Student: Which surface of the target, a nuclease from Microbacterium, does this nanobody cover?

The target sequence is MSDNVIREVLPMQRAVVSAWPSAWIDALAMCADADGVALVTLAGERILLDARVRLGAGEPVAFHPVAEVLAVGGELIRARRR

The starting nanobody is EVQLVESGGGLVQAGDSLRLSCTASGRTLSTYLTAWFRQAPGKEREFVSVINLSSGYTDYADSVRGRFSISADSAKNTVYLQMNSLKPEDTAVYYCAVLVRPIAEGEIPPPSEVHWGQGTQVTVSS

Predicted structure:
Amino acid sequence: MSDNVIREVLPMQRAVVSAWPSAWIDALAMCADADGVALVTLAGERILLDARVRLGAGEPVAFHPVAEVLAVGGELIRARRR
Amino acid sequence: EVQLVESGGGLVQAGDSLRLSCTASGRTLSTYLTAWFRQAPGKEREFVSVINLSSGYTDYADSVRGRFSISADSAKNTVYLQMNSLKPEDTAVYYCAVLVRPIAEGEIPPPSEVHWGQGTQVTVSS
Repeated sequence: MSDNVIREVLPMQRAVVSAWPSAWIDALAMCADADGVALVTLAGERILLDARVRLGAGEPVAFHPVAEVLAVGGELIRARRR
Repeated sequence: EVQLVESGGGLVQAGDSLRLSCTASGRTLSTYLTAWFRQAPGKEREFVSVINLSSGYTDYADSVRGRFSISADSAKNTVYLQMNSLKPEDTAVYYCAVLVRPIAEGEIPPPSEVHWGQGTQVTVSS
């Protein structure tokens, strides 16, 4: 069944995103496996996330490091930084 | 709009080296994150290597670390992937990709776009 509850963004995360929209950073998915997602940011930093999402390598995403929210195709997903 | 052309692929034997090139037209690569990906038949595309010329950052997939080296020539607007000690499992179509312009606005930003080259075939025979 769907694990949408685990992926859903919390009300506080939405509030942080709304208050601080300039913090979004662009990234590419390096890989995704059963344990998480690896991103490389536009500035060239590797970020490892715990997120319930499947991403193909090279998929463009945005990450909000303050809220710990991943944006994929216009969908917000909870994404805890390791 | 940026356009990317890969070159340098070919058929080689295990243990050989190849150098791939990715040349951008109309835009400088120094303002973009440039990456190599590869896709073998019947498999999902996988990350190989990445470079950001502004910061000096480079990175590699574990499967190629120590064997592949990414570099750039800004004057030629070209990024290279030097592939040493090639193995049959390196056989794939290699794609150059760039992440264009950051999207730093709005509650739900539209995703950035990745521009892909057409790919260059690398075949490593055992």

Tutor: It covers a group of strands and their neighboring loops. The target's Leu28, Val40 and Leu42 form a hydrophobic patch, with charged Asp26 and Arg46 nearby. Numbering runs sequentially along each chain, without an antibody scheme. Nothing here is measured: every structure and effect on binding is a model's prediction. Each variant is compared with the parent sequence, the best design up to that point.

Student: Gain, loss or no change from A104R?

Tutor: A predicted gain, so Arg104 enters the parent sequence. Neither alanine nor arginine makes a steady contact from this CDR3 position in this comparison, so the contacts don't explain the improvement.

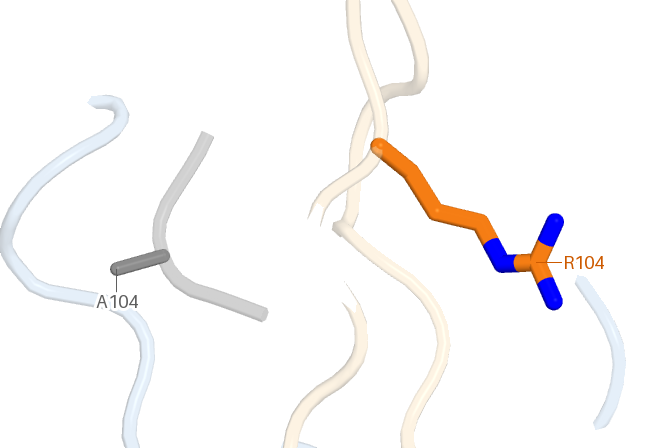
A104R, with the old binder laid onto the new pose and no target residue near enough to draw; close-ups show old side chains in gray, new ones in orange and target residues in blue. The close-ups each come from a single predicted structure, whose polar contacts are dashed; the description keeps to bonds found in a majority of the models.

Student: Should R101K with S112Y be considered a gain-of-binding variant?

Tutor: No, it is predicted to lose heavily. In the parent's CDR3, Arg101 forms a salt bridge with the target's Asp26, while Ser112 hydrogen-bonds to Asp26 and the target's Val61 backbone. The variant has no reliable pose. Lysine keeps the charge and tyrosine adds considerable bulk, but their effects can't be separated.

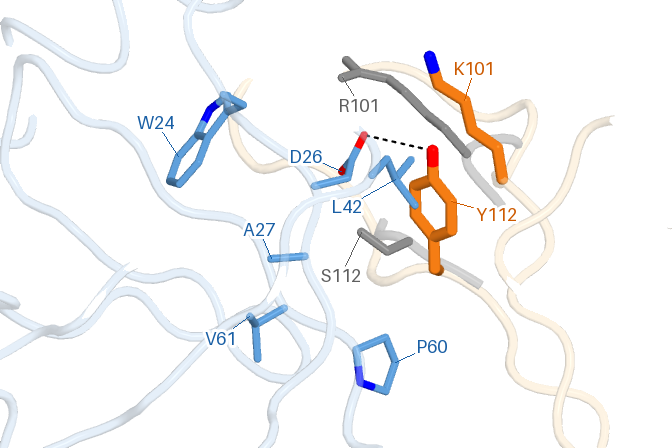
R101K and S112Y near the target's Trp24, Asp26, Leu42 and Val61.

Student: Does S112D give the target a stronger partner than the parent sequence?

Tutor: No, a much weaker one is predicted, with no convincing placement. Aspartate puts a negative charge where serine hydrogen-bonds to the target's Asp26, so repulsion is a plausible cause.

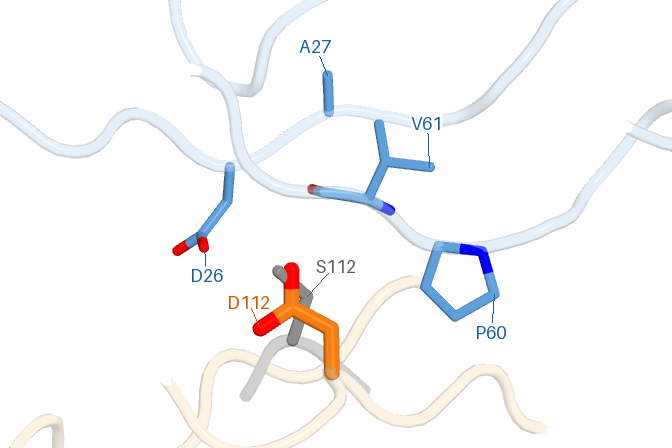
S112D beside the target's Asp26, Pro60 and Val61.

Student: Is the variant with V50F, D59N and P109L better, worse or the same?

Tutor: Far worse in the prediction, and its pose is uncertain. In the parent's CDR2, Val50 rests on the target's Val40 and Asp59 pairs with its Arg46. Pro109 in CDR3 lies against the target's Trp24 and Ala71. Added bulk, lost charge or a looser loop could each be responsible.

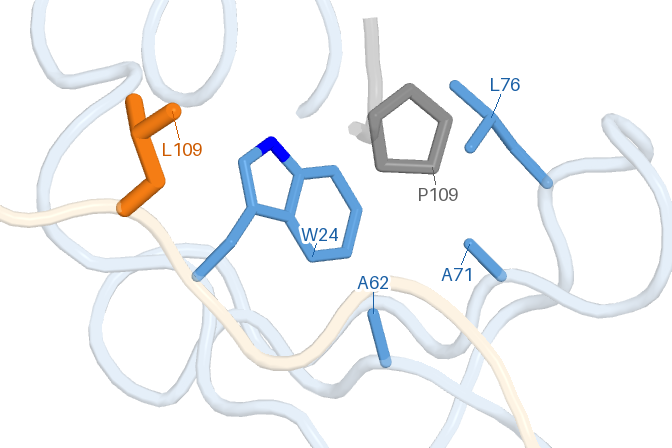
P109L laid onto the earlier design's pose, near the target's Trp24, Ala62, Ala71 and Leu76.

Student: Consider N52K. Does it raise, lower or preserve binding?

Tutor: It raises predicted binding and is carried forward. Asn52 in CDR2 hydrogen-bonds to the backbone of the target's Leu42. Lysine keeps that bond and also lies along Leu42, Ala43 and Gly44, so its longer hydrocarbon stem may help by covering this loop.

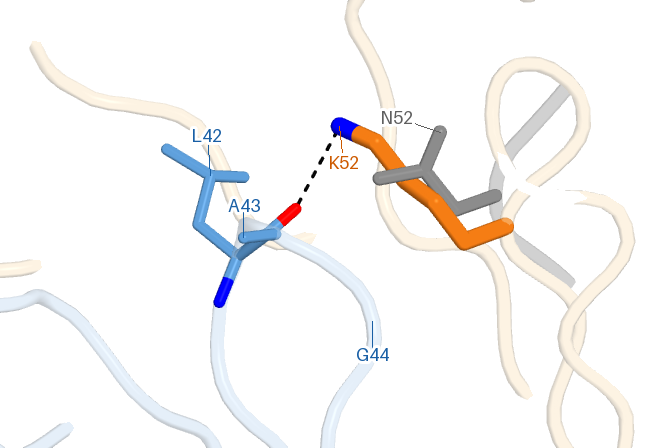
N52K beside the target's Leu42, Ala43 and Gly44.

Student: Is L33Y a gain, a loss or neutral?

Tutor: A large predicted loss. Leu33 in CDR1 sits against the target's Val40 and Leu42, while the tyrosine variant finds no dependable pose. A broad ring with a polar tip may fit this hydrophobic spot poorly.

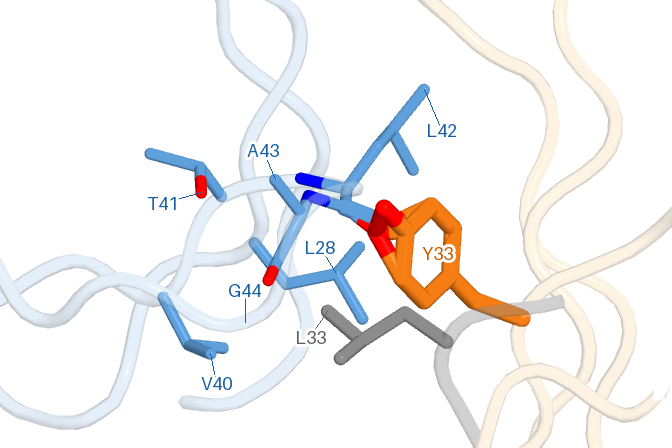
L33Y near the target's Leu28, Val40 and Leu42.

Student: Does L33M count as a gain-of-binding variant?

Tutor: No, computed binding drops sharply, again without a trustworthy pose. Methionine is hydrophobic but longer and unbranched, which suggests that the target's Val40 and Leu42 select for shape as well as greasiness.

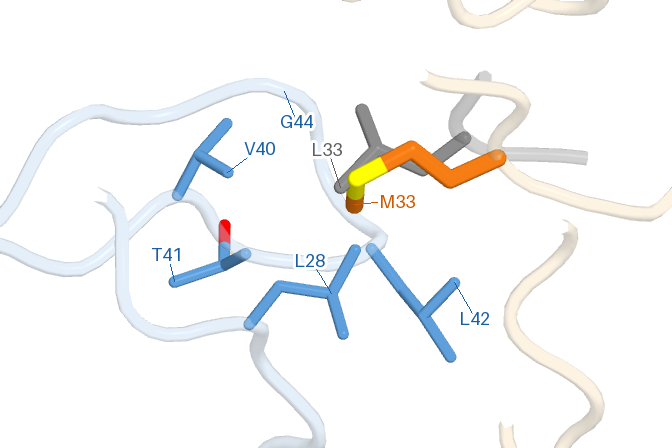
L33M near the target's Leu28, Val40 and Leu42.

Student: Would L33I with S112D make a stronger partner?

Tutor: No, a far weaker one is expected, and the model cannot place it reliably. Isoleucine moves the branch of the side chain facing the target's Val40 and Leu42, and aspartate removes the serine hydroxyl beside its Asp26. S112D is already damaging alone, so this says little about isoleucine.

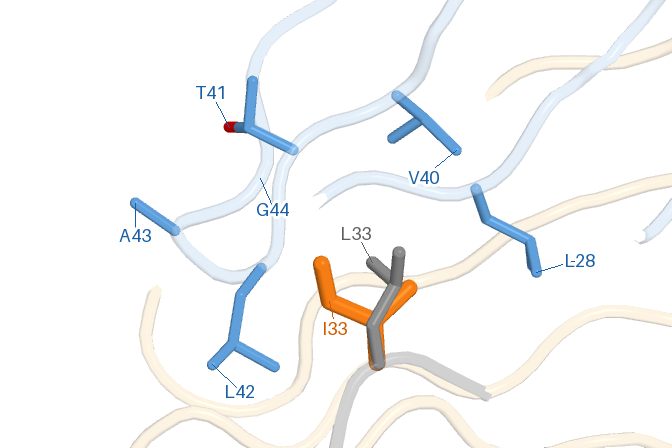
L33I laid onto the earlier design's pose, near the target's Leu28, Val40 and Leu42.

Student: Is D59Y better than the parent sequence, worse or the same?

Tutor: Much worse, by prediction, with no settled pose. Tyrosine cannot reproduce the salt bridge from Asp59 to the target's Arg46. That charge pair probably matters, although the ring's bulk could also contribute.

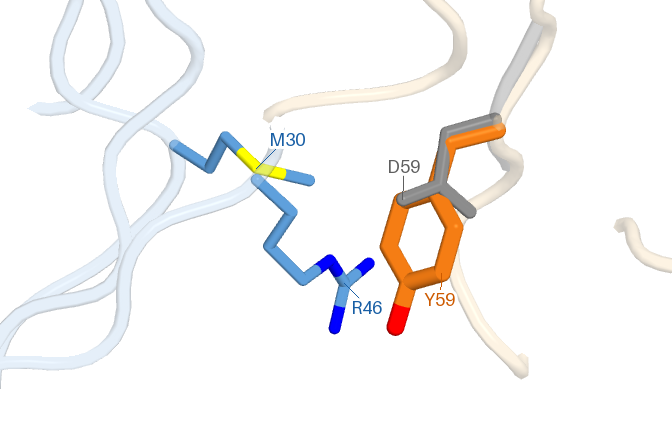
D59Y laid onto the earlier design's pose, near the target's Met30 and Arg46.

Student: Take A35F. Does it raise, lower or preserve binding?

Tutor: It lowers predicted binding greatly. Ala35, at the end of CDR1, only grazes the target's Leu28. With phenylalanine the pose becomes uncertain, perhaps because there is too little room for a ring.

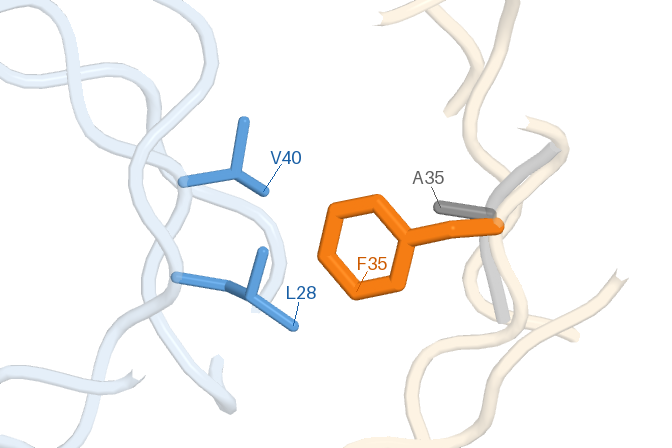
A35F near the target's Leu28 and Val40.

Student: Gain, loss or no change from V50L?

Tutor: A large computed loss, with no credible pose. Val50 meets the target's Val40, and leucine is just one carbon larger and branches farther out. The fit here appears to be tight.

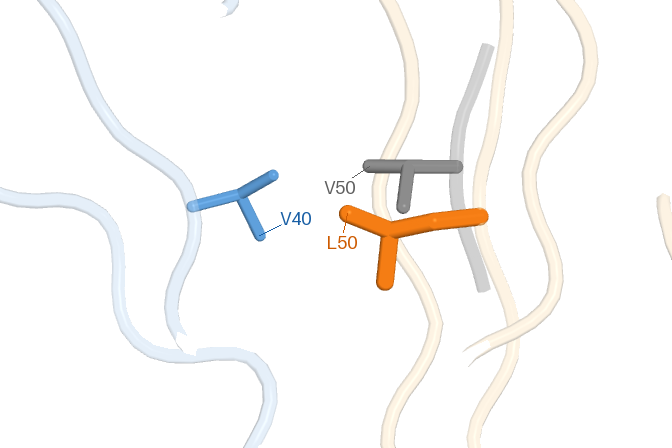
V50L beside the target's Val40.

Student: Should Y57F with R101P be considered a gain-of-binding variant?

Tutor: Yes, it is predicted to gain, and both changes are kept. In CDR2, Phe57 retains tyrosine's packing against the target's Val40 and Gly44 and adds Glu45. Pro101 gives up arginine's salt bridge to the target's Asp26 and leans on its Leu42. The binder's Pro109 also picks up the target's Ala62. Neither change can be credited alone, but that salt bridge is dispensable in this combination.

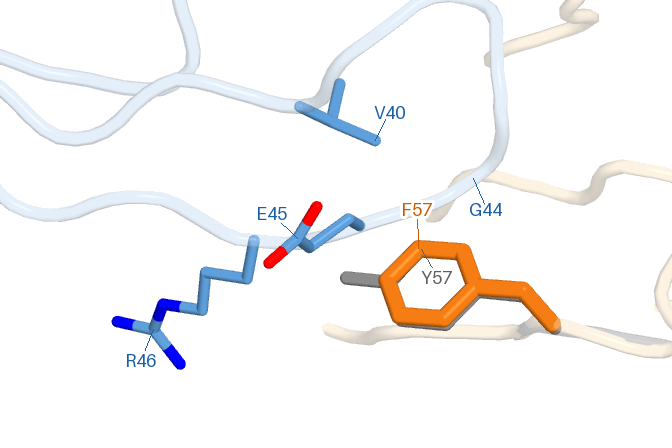
Y57F near the target's Val40, Gly44, Glu45 and Arg46.

Student: Does S55L give the target a stronger partner?

Tutor: No, a roughly equivalent one is predicted, so the parent keeps serine. Ser55 in CDR2 just brushes the target's Ala43. Leucine packs against it, but the binder's Lys52 loses touch with the target's Gly44, and the two effects may cancel.

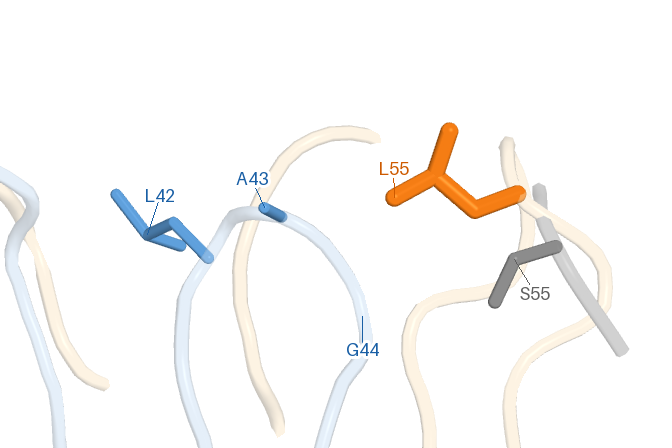
S55L near the target's Leu42, Ala43 and Gly44.

Student: Is the A35Y variant better, worse or the same?

Tutor: Far worse, according to the model. Where alanine scarcely reaches the target's Leu28, tyrosine presses on Leu28 and Val40 and hydrogen-bonds to the Val40 backbone. The binder's Pro101 also gains contact with the target's Asp26. However, the binder's Leu33, Lys52 and Phe57 lose the target's Leu28, Gly44 and Glu45, respectively. The ring seems to make its contacts by displacing its neighbors, consistent with the crowding suspected for phenylalanine.

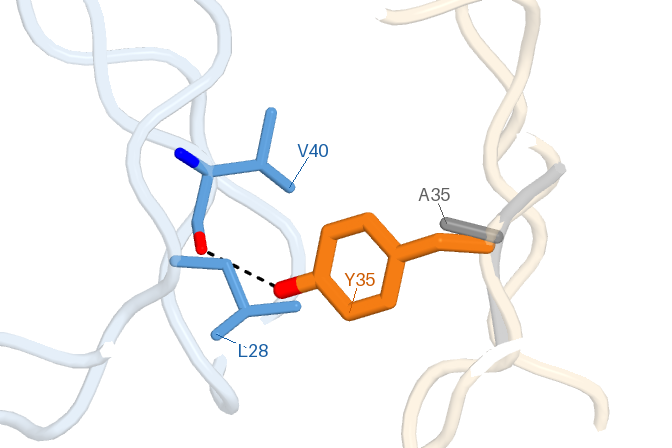
A35Y near the target's Leu28 and Val40.

Student: Consider P101M. Does it raise, lower or preserve binding?

Tutor: It lowers predicted binding, so proline stays. Both residues lie against the target's Leu42, leaving the contacts uninformative. Proline's rigid backbone may help hold CDR3 in shape.

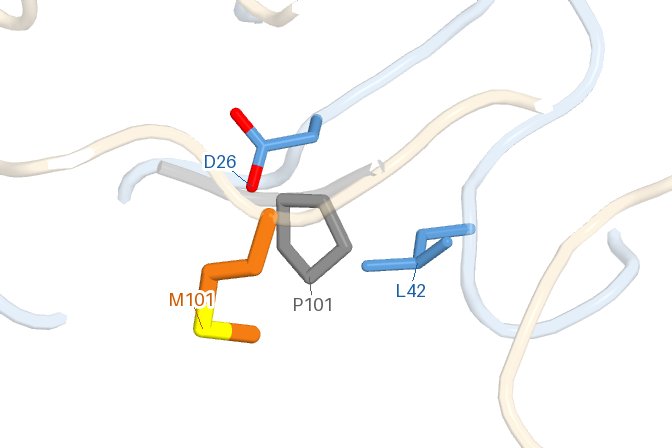
P101M near the target's Asp26 and Leu42.

Student: Is K52I a gain, a loss or neutral?

Tutor: About neutral in the prediction, and lysine stays. Isoleucine still packs against the target's Leu42 but loses the backbone hydrogen bond and the reach to Ala43 and Gly44. Meanwhile, the binder's Tyr60 gains a backbone hydrogen bond to the target's Arg46, and Pro101 meets the target's Asp26. These may compensate, and a positive charge seems unnecessary at position 52.

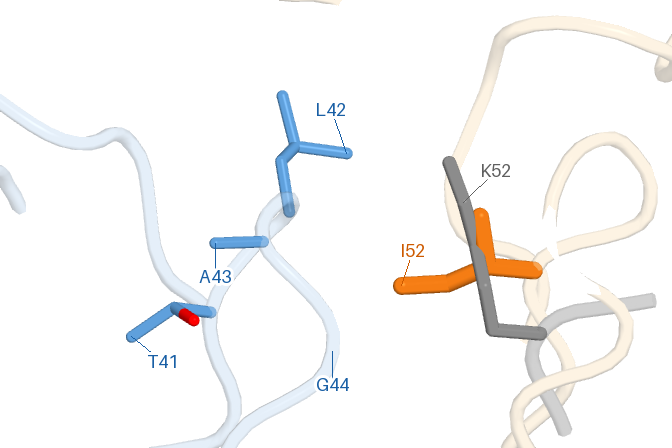
K52I near the target's Thr41, Leu42, Ala43 and Gly44.

Student: Do T31N, Y32L and S112G together make a gain-of-binding variant?

Tutor: Yes, a gain is predicted, and all three are kept. In CDR1, Thr31 and Tyr32 have no lasting target contact, whereas Asn31 and Leu32 lightly touch the target's Leu42. Gly112 gives up serine's hydrogen bond to the target's Asp26 and only skims Asp26 and Pro60. The binder's Lys52 also loses the target's Gly44. These contacts don't account for the gain, and no single change can claim it.

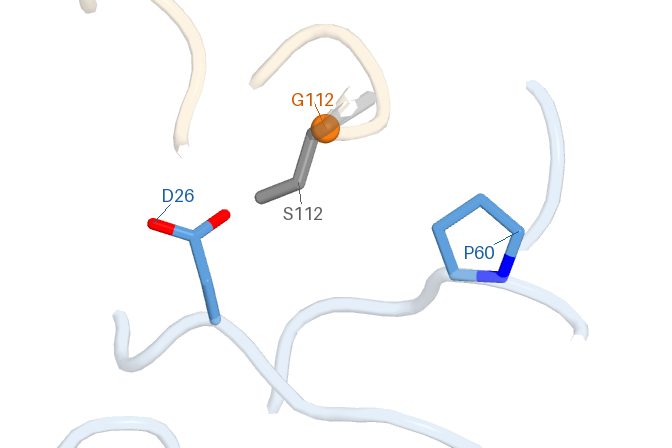
S112G near the target's Asp26 and Pro60.

Student: Which design is best overall?

Tutor: That last variant, which carries T31N, Y32L, N52K, Y57F, R101P, A104R and S112G. Its predicted binding is far better than the starting design's, and its interface is modelled confidently.

Its sequence is EVQLVESGGGLVQAGDSLRLSCTASGRTLSNLLTAWFRQAPGKEREFVSVIKLSSGFTDYADSVRGRFSISADSAKNTVYLQMNSLKPEDTAVYYCAVLVPPIREGEIPPPGEVHWGQGTQVTVSS

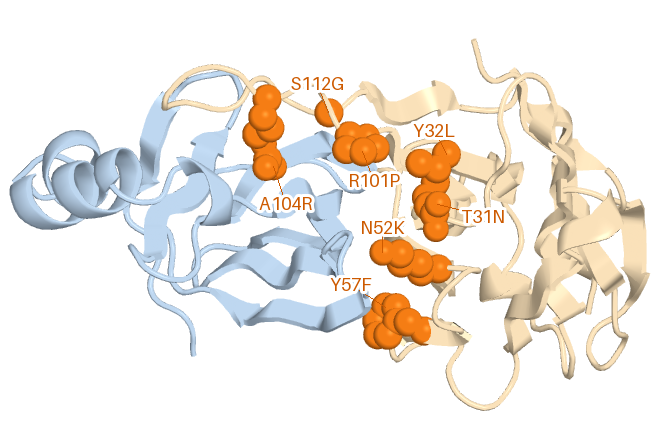
The whole final complex, with the target in pale blue, the binder in pale orange and side chains that differ from the start as orange spheres.

Student: What does this target want from a binder?

Tutor: The predictions favor closely fitted hydrophobic side chains over the target's Leu28, Val40 and Leu42. On the binder, that means leucine at 33, valine at 50 and little bulk at 35, supported by Phe57, Leu99 and Pro101. Position 52 suits a side chain that can pack against the target's Leu42, such as lysine or isoleucine.

Around that patch, they favor complementary charges. The binder's Asp59 pairs with the target's Arg46, and in the final model Arg104 forms a salt bridge with the target's Asp26 and contacts its Trp24. Position 112 appears to need something small and uncharged, serine or glycine.

Other contacts persist without being tested individually. The binder's Glu107, Ile108 and Pro109 meet the target's Ser18, Leu76 and Trp24, respectively, while framework residues Phe37, Phe47 and Trp116 cover the target's Ala57, Met30 and Gly58.

The predictions argue against rings at binder positions 33, 35 and 59, methionine at 33 or 101, a larger residue at 50, and a negative charge at 112. Added contacts offer little when they come at the expense of the neighboring fit.